# Charge and packing on the surface of a YdcH family protein

How does a binder grip a surface where acidic side chains, arginines and small greasy patches lie side by side? Burying a charge without a partner is costly, so packing and electrostatics have to be solved together. That is the problem posed by our target, a YdcH family protein from Halopseudomonas.

Target sequence: MSAPHDICQDLNMTGEEMHERRKNDSELDELMTEYGDLDRRIVDAEKPTSAFISDEEMTAMKSQRLELKDRIMQRVESSQAGG

We begin with a helical minibinder of 94 residues: PPPSPAERYARFLRDRERESPEFRERFVRHLRRFYERHGRPLPADLRAPDPSFAELAEALAGLSREELDRVGVVVIVASKSAYALRTFLRIVRQ

Predicted structure:
């Protein structure tokens, strides 16, 4: 499934709730946009019809996707705790 | 007048070098690999041993929007930054 749905599932929130959070938190919105763009290119690179991607390139993309996911989780958890 | 696409790419690339001194060498190396993998001849700007950011920016400006989107993998590998990728794609899409 797409990365945005995976994050919402991990946070036990709906996509609509995430949309509202993004409207009210520009840093979260930027992180989610970066995550979605990166996830799309990882998914595209794994398709059998895509142009080949080197192991180094794939590793870099997956490493950054994981870093972004962690930052998003931390940002949302801080926001939930504060209100 | 508004900056040309090449001017926007040159500024983007210079900003990435300020953040990471190794960026330029990595970007050139991986961009050359991009041309090779996609069967594109290297433009003269990339055949020089030490292309300037102006030369790199001109090479980028010569690519189609679809090709520039794929250069995003070069940006992420060279910068090690998803933020840099997002910034790059905003230029491509404008």
């Amino acid at each position: 499934m797409s990365a945005p749905h995976d994050i919402c599932q991990d946070l036990n929130m709906t996509g609509e709730e995430m949309h509202e959070r993004r409207k009210n938190d520009s840093e979260l919105d930027e992180l989610m946009t970066e995550y979605g763009d990166l996830d799309r290119r990882i998914v595209d690179a794994e398709k059998p019809t895509s142009a080949f991607i080197s192991d180094e390139e794939m590793t870099a993309m997956k490493s950054q996707r994981l870093e972004l996911k962690d930052r998003i989780m931390q940002r949302v958890e801080s926001s939930q705790a504060g209100g | 007048p508004p900056p040309s696409p090449a001017e926007r790419y040159a500024r983007f690339l210079r900003d990435r070098e300020r953040e990471s001194p190794e960026f330029r060498e990595r970007f050139v190396r991986h961009l050359r690999r991009f041309y090779e993998r996609h069967g594109r001849p290297l433009p003269a700007d990339l055949r020089a041993p030490d292309p300037s950011f102006a030369e790199l920016a001109e090479a980028l400006a010569g690519l189609s929007r679809e090709e520039l989107d794929r250069v995003g993998v070069v940006v992420i590998v060279a910068s090690k930054s998803a933020y840099a990728l997002r910034t790059f794609l905003r230029i491509v899409r404008q």

The structures and binding effects we discuss are computed predictions, not laboratory observations. Every mutation is in the binder, and each variant is built on the running best and compared with it.

## V73R

Val73, in the binder's fourth helix, packs against target Ile53 and Glu57. With arginine there, the modelled interaction gets weaker. No reliable pose emerges, perhaps because a long, charged side chain fits poorly where a compact hydrophobic one sat.

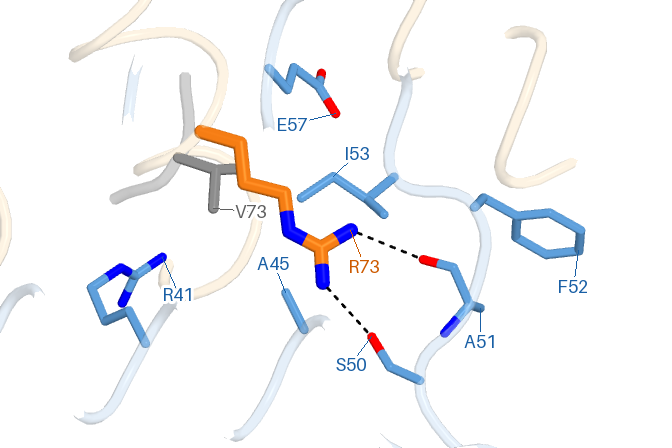
V73R near target Ile53 and Glu57, with the old side chain gray, the new one orange and target residues blue. Dashes in these pictures mark polar contacts in a single prediction; the text follows the consensus of the predictions, so the two can differ.

## S81H

Ser81, in a binder loop, only grazes target Gln64. Histidine leaves the modelled interaction essentially unchanged. It too makes only slight contact, while binder Ile76 replaces Lys80 as a backbone hydrogen-bond partner for Gln64 and gains packing against target Ala60.

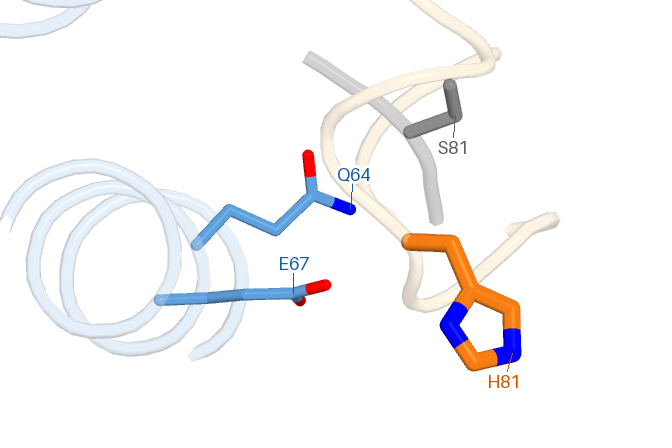
S81H beside target Gln64 and Glu67.

## D69A

Asp69, in the fourth helix, holds target Arg41 through a salt bridge and a backbone hydrogen bond. Cutting it back to alanine makes the modelled interaction weaker. The binder's placement becomes uncertain, plausibly because the arginine loses its counter-charge.

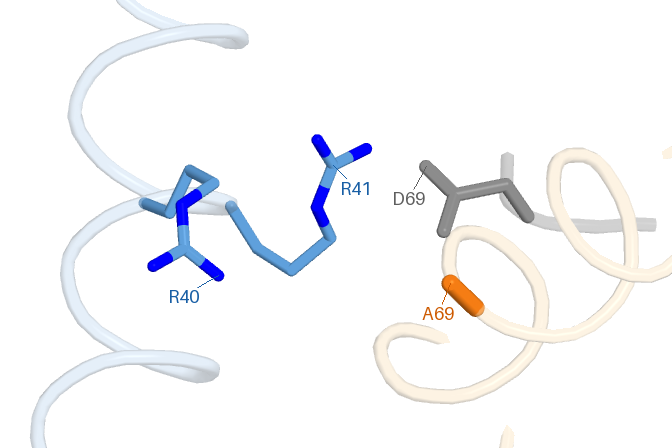
D69A with target Arg40 and Arg41.

## K80A

The loop residue Lys80 hydrogen-bonds to target Gln64 through its backbone. With alanine, the modelled interaction holds steady. The bond survives, as we might expect when the side chain plays no part in it.

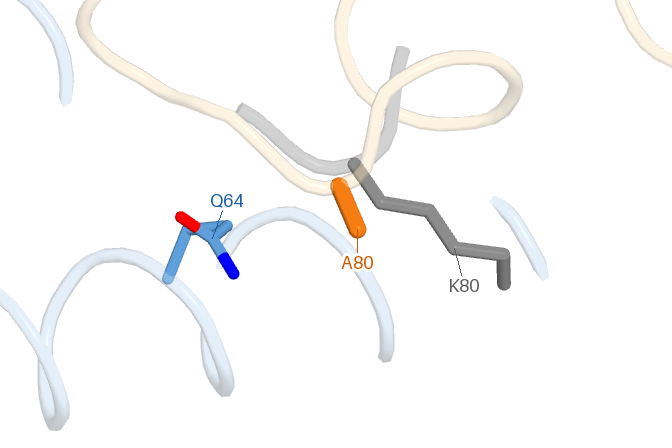
K80A next to target Gln64.

## R93K

Arg93, in the fifth helix, forms a salt bridge with target Asp37 but also lies near the like charge of target Arg40. Lysine makes little difference to the modelled interaction. It keeps no stable contact, so losing an attraction and a repulsion together may roughly balance out.

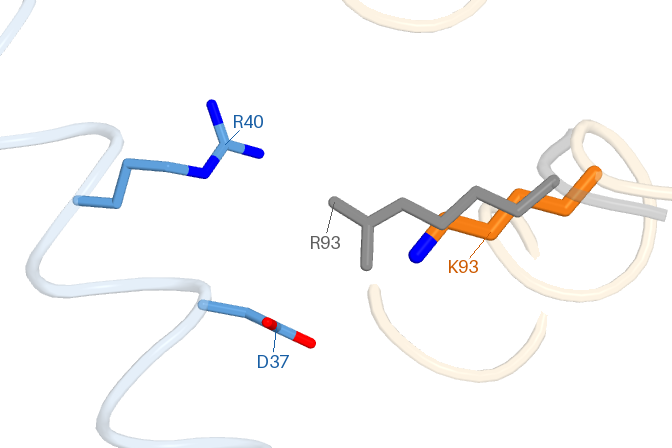
R93K with target Asp37 and Arg40.

## R70K

Back in the fourth helix, Arg70 just brushes target Arg41. The modelled interaction is about the same with lysine. Even that faint contact disappears, suggesting it contributes little.

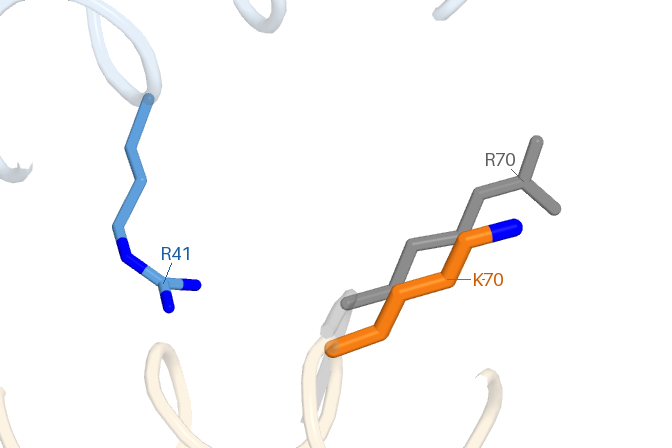
R70K near target Arg41.

## R86D

Arg86, in the fifth helix, lies against target Glu30, Thr33 and Glu34, forming a salt bridge with the last. When it becomes aspartate, the modelled interaction gets weaker. There is no dependable pose to inspect, but an acid facing this acidic patch would probably be repelled.

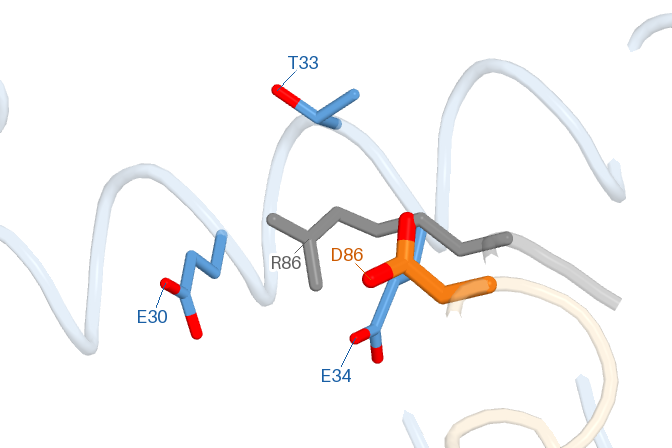
R86D with target Glu30, Thr33 and Glu34.

## R37E

In the second helix, Arg37 rests against target Phe52 and pairs with target Glu57. Glutamate makes the modelled interaction much weaker. The complex has no well-defined arrangement, and the reversal likely turns attraction into repulsion while shortening the chain available to cover the ring.

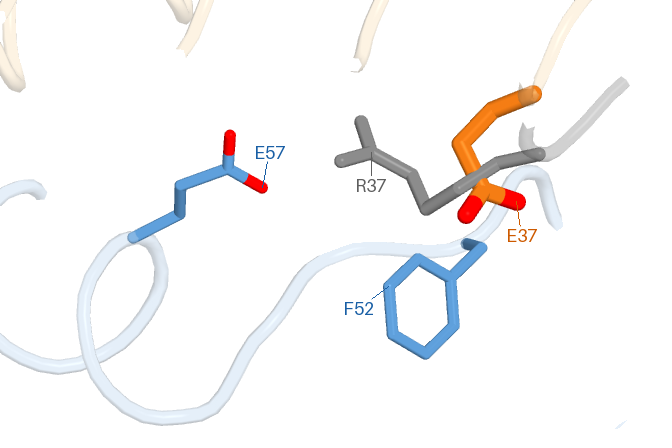
R37E with target Phe52 and Glu57.

## Y83L

Tyr83, in the fifth helix, makes only glancing contact with target Glu34. Swapping in leucine leaves the modelled interaction much as it was. Leucine packs against target Arg71 and binder Ile76 reaches target Ala60, with no apparent net benefit.

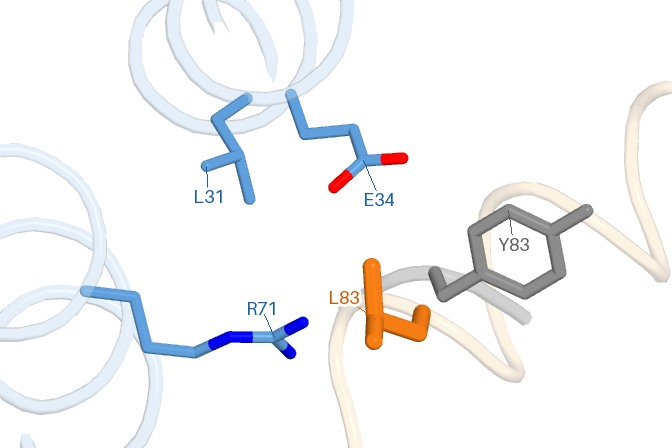
Y83L among target Leu31, Glu34 and Arg71.

## H38W

His38, in the second helix, sits against target Ala51. With tryptophan, the modelled interaction hardly moves. The larger ring meets target Phe52, as binder Phe34 and Arg70 now do, so extra contacts need not mean stronger predicted binding.

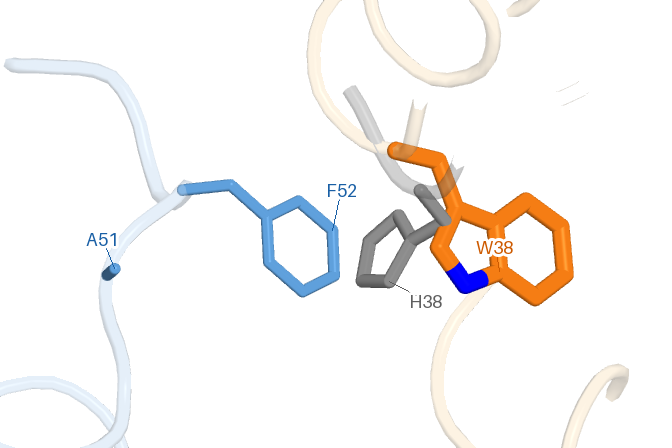
H38W beside target Ala51 and Phe52.

## R93E

We return to Arg93, which pairs with target Asp37 close to target Arg40. On changing it to glutamate, the modelled interaction gets much stronger, and this variant becomes the running best.

Glu93 itself has no lasting target contact, but the pose shifts. Binder Val73 now packs against target Arg41, while binder Leu85 packs against target Asp37 and binder Arg86 forms a salt bridge with it. Binder Arg37 loses its bridge to target Glu57, and target Gln64 loses its packing with binder Ile76 and its bond to binder Ala82.

Lysine also gave up the contacts at position 93 without such a gain, so their removal is not enough. The negative charge may favor the new pose, though the contacts do not show how.

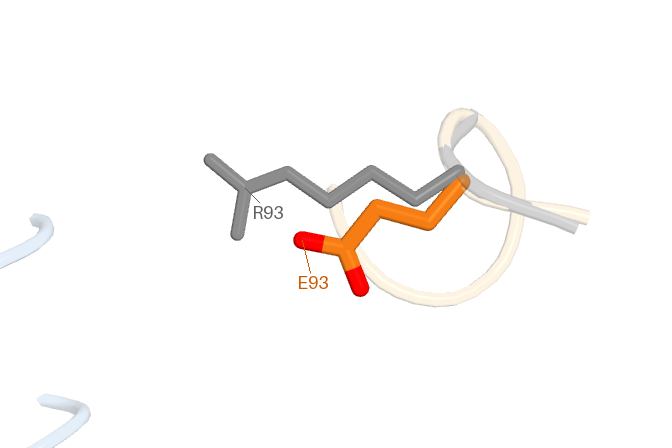
R93E, with the old binder laid onto the new pose and no target residue close enough to draw.

## R86K

In the shifted pose, Arg86 packs against target Thr33 and Glu34 and pairs with target Asp37. Lysine keeps the charge, and the modelled interaction gets much weaker. It pairs with target Glu30 and Glu34 instead, and binder Arg90 loses its bridge to Glu30. Arginine's reach and broad guanidinium group may be what organize this network.

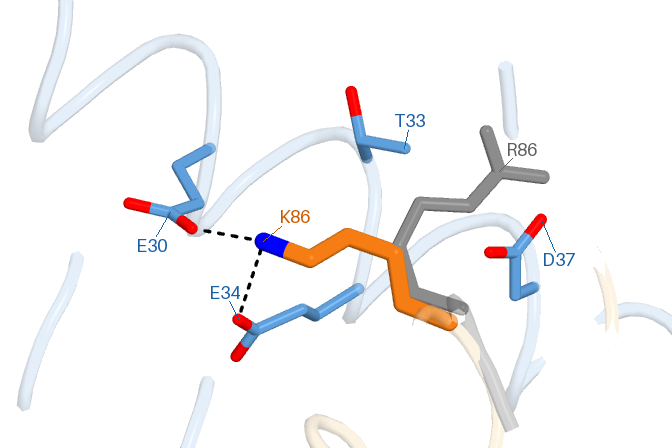
R86K with target Glu30, Thr33, Glu34 and Asp37.

## H30K

His30, in the second helix, packs against target Glu57 and hydrogen-bonds to it. With lysine the modelled interaction gets stronger, making R93E/H30K the running best. Lys30 forms a salt bridge with Glu57, lies against target Phe52 and hydrogen-bonds to that residue's backbone. A flexible hydrocarbon chain with a charged tip seems well suited to a ring and an acid so close together.

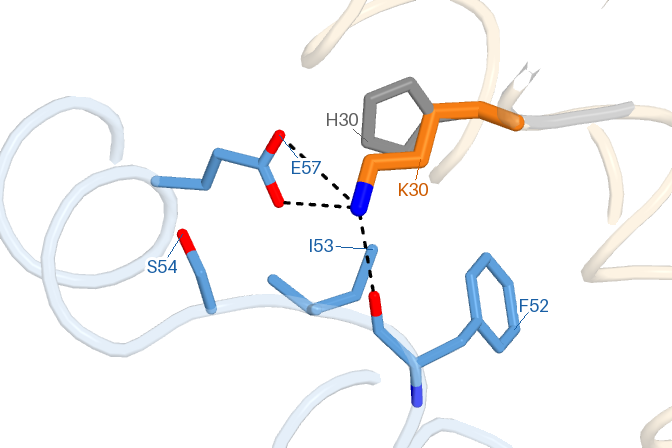
H30K with target Phe52, Ile53, Ser54 and Glu57.

## K80G

Lys80 still offers its backbone to target Gln64. Glycine makes the modelled interaction weaker. The bond persists and binder Ala82 adds one to Gln64, so the contacts do not explain the loss. Since alanine was tolerated in the earlier pose, glycine's extra flexibility is a possible cause.

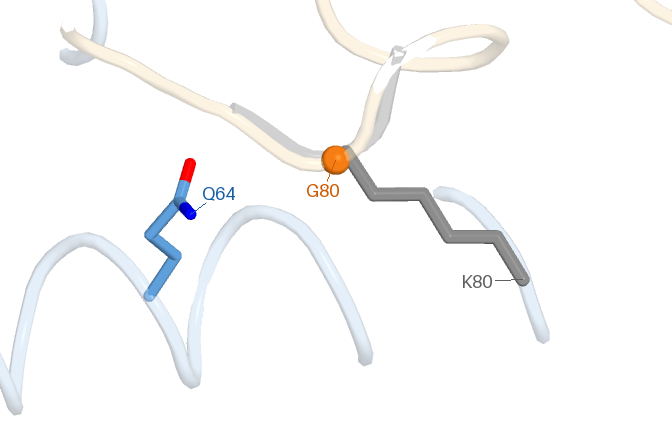
K80G next to target Gln64.

## Y83F

Tyr83 now skims target Glu30 and Glu34. Removing its hydroxyl, by way of phenylalanine, has little effect on the modelled interaction. The same faint contacts remain, so the hydroxyl appears dispensable.

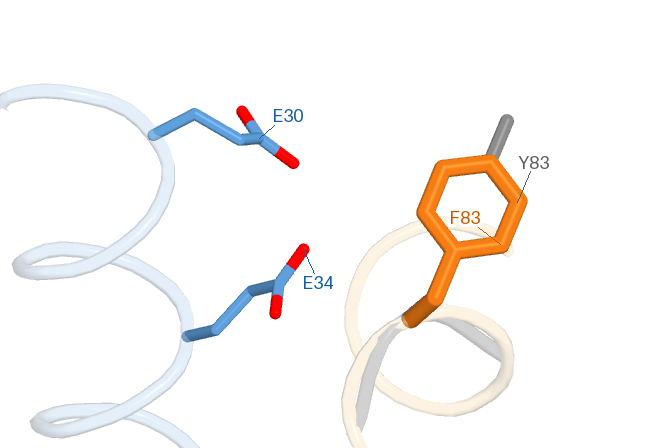
Y83F near target Glu30 and Glu34.

## A82S

Ala82, in the fifth helix, lightly touches target Glu34 and Leu68. Add a hydroxyl to make serine, and the modelled interaction gets much weaker. No convincing pose remains. Such light contacts hardly explain this, though a polar group may be unwelcome beside the leucine, or serine may destabilize the helix.

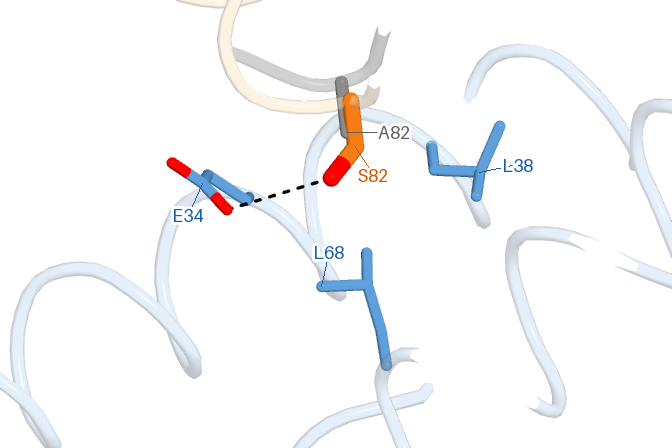
A82S among target Glu34, Leu38 and Leu68.

## D69F

Asp69 retains its salt bridge and backbone bond to target Arg41, and now also lies near the like charge of target Asp44. The modelled interaction gets weaker with phenylalanine. The backbone bond stays and binder Val73 reaches target Ala45, but the salt bridge goes, as does binder Leu89's packing against Arg41. Together with the alanine result, this suggests that the negative charge matters.

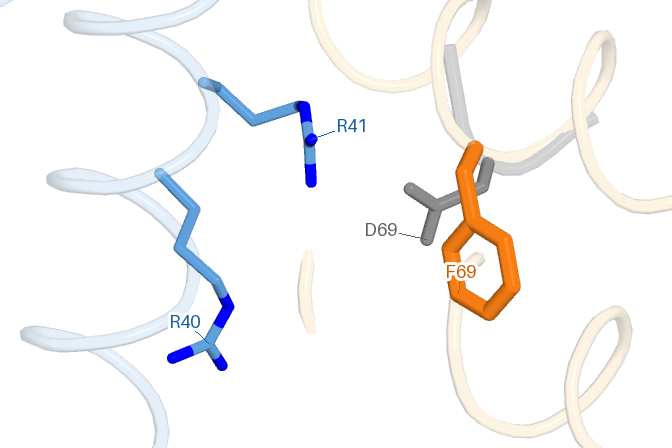
D69F with target Arg40 and Arg41.

## L85V

Leu85, in the fifth helix, packs against target Asp37 and Arg41. With valine, the modelled interaction becomes much weaker. The binder cannot be placed with confidence; valine may be too short to reach these partners, and its branching suits a helix less well.

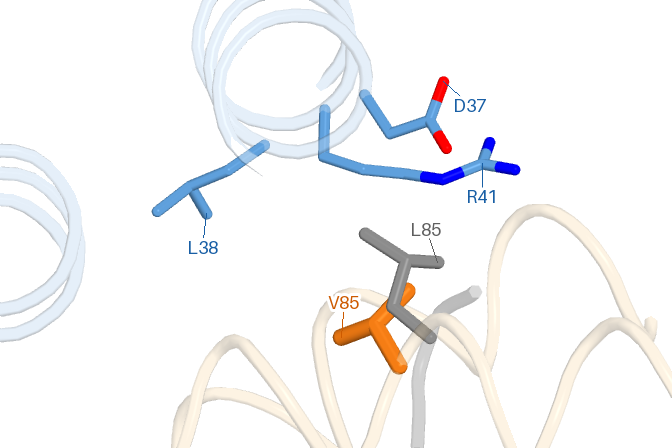
L85V with target Asp37, Leu38 and Arg41.

## H38G

His38 now has only a marginal contact with target Thr49. Glycine leaves the modelled interaction at about the same level. It makes no persistent contact, and binder Lys30 loses its packing against target Phe52. With tryptophan also tolerated earlier, this position seems peripheral.

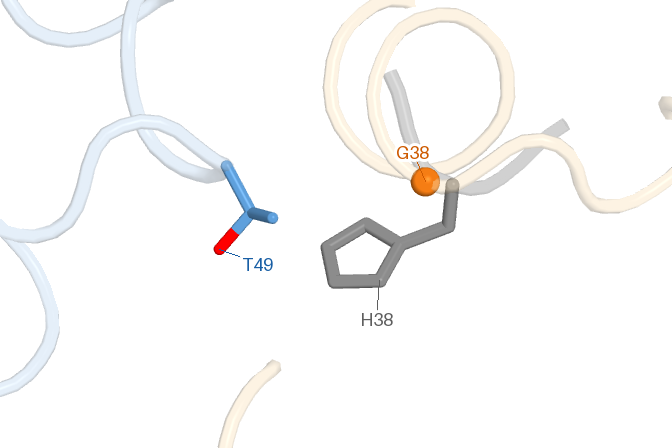
H38G near target Thr49.

## What this target wants

The overall best design carries R93E/H30K. Its interface is predicted with confidence, and its modelled interaction is much stronger than that of the starting design.

Final sequence: PPPSPAERYARFLRDRERESPEFRERFVRKLRRFYERHGRPLPADLRAPDPSFAELAEALAGLSREELDRVGVVVIVASKSAYALRTFLRIVEQ

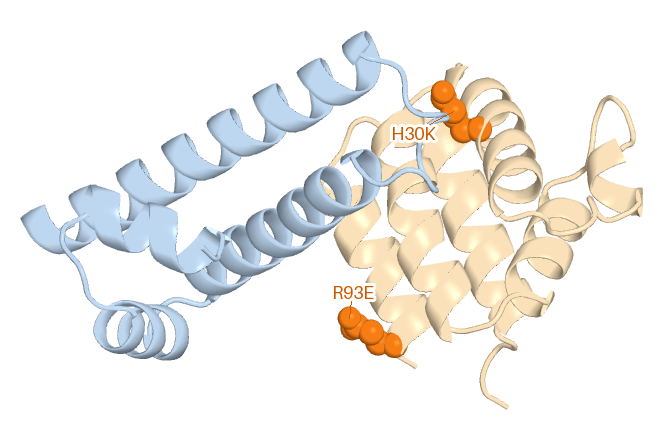
The final complex, with the target pale blue, the binder pale orange and the side chains that differ from the start shown as orange spheres.

The predictions favor surrounding target Arg41 with both charge and packing: an aspartate at binder position 69 for its tip, and binder Val73, Ile76, Leu85 and Leu89 alongside it. Binder Ile76 and Val77 extend this hydrophobic surface to target Met61.

At the acidic patch, they favor arginine specifically at binder position 86, paired with target Asp37, while binder Arg90 meets target Glu30. At the target's loop, they favor lysine at binder position 30, linking Phe52 and Glu57, with binder Arg33, Phe34, Arg37 and Val74 also covering the ring. Glutamate is preferred at binder position 93, despite having no steady partner.

They argue against reversing the charge at binder positions 37 or 86, removing it at 69, putting arginine at 73, shortening Leu85 or giving Ala82 a hydroxyl. Binder position 80 works through its backbone, yet disfavors glycine. Positions 38, 70, 81 and 83 tolerate the substitutions tried, but offer no predicted gain.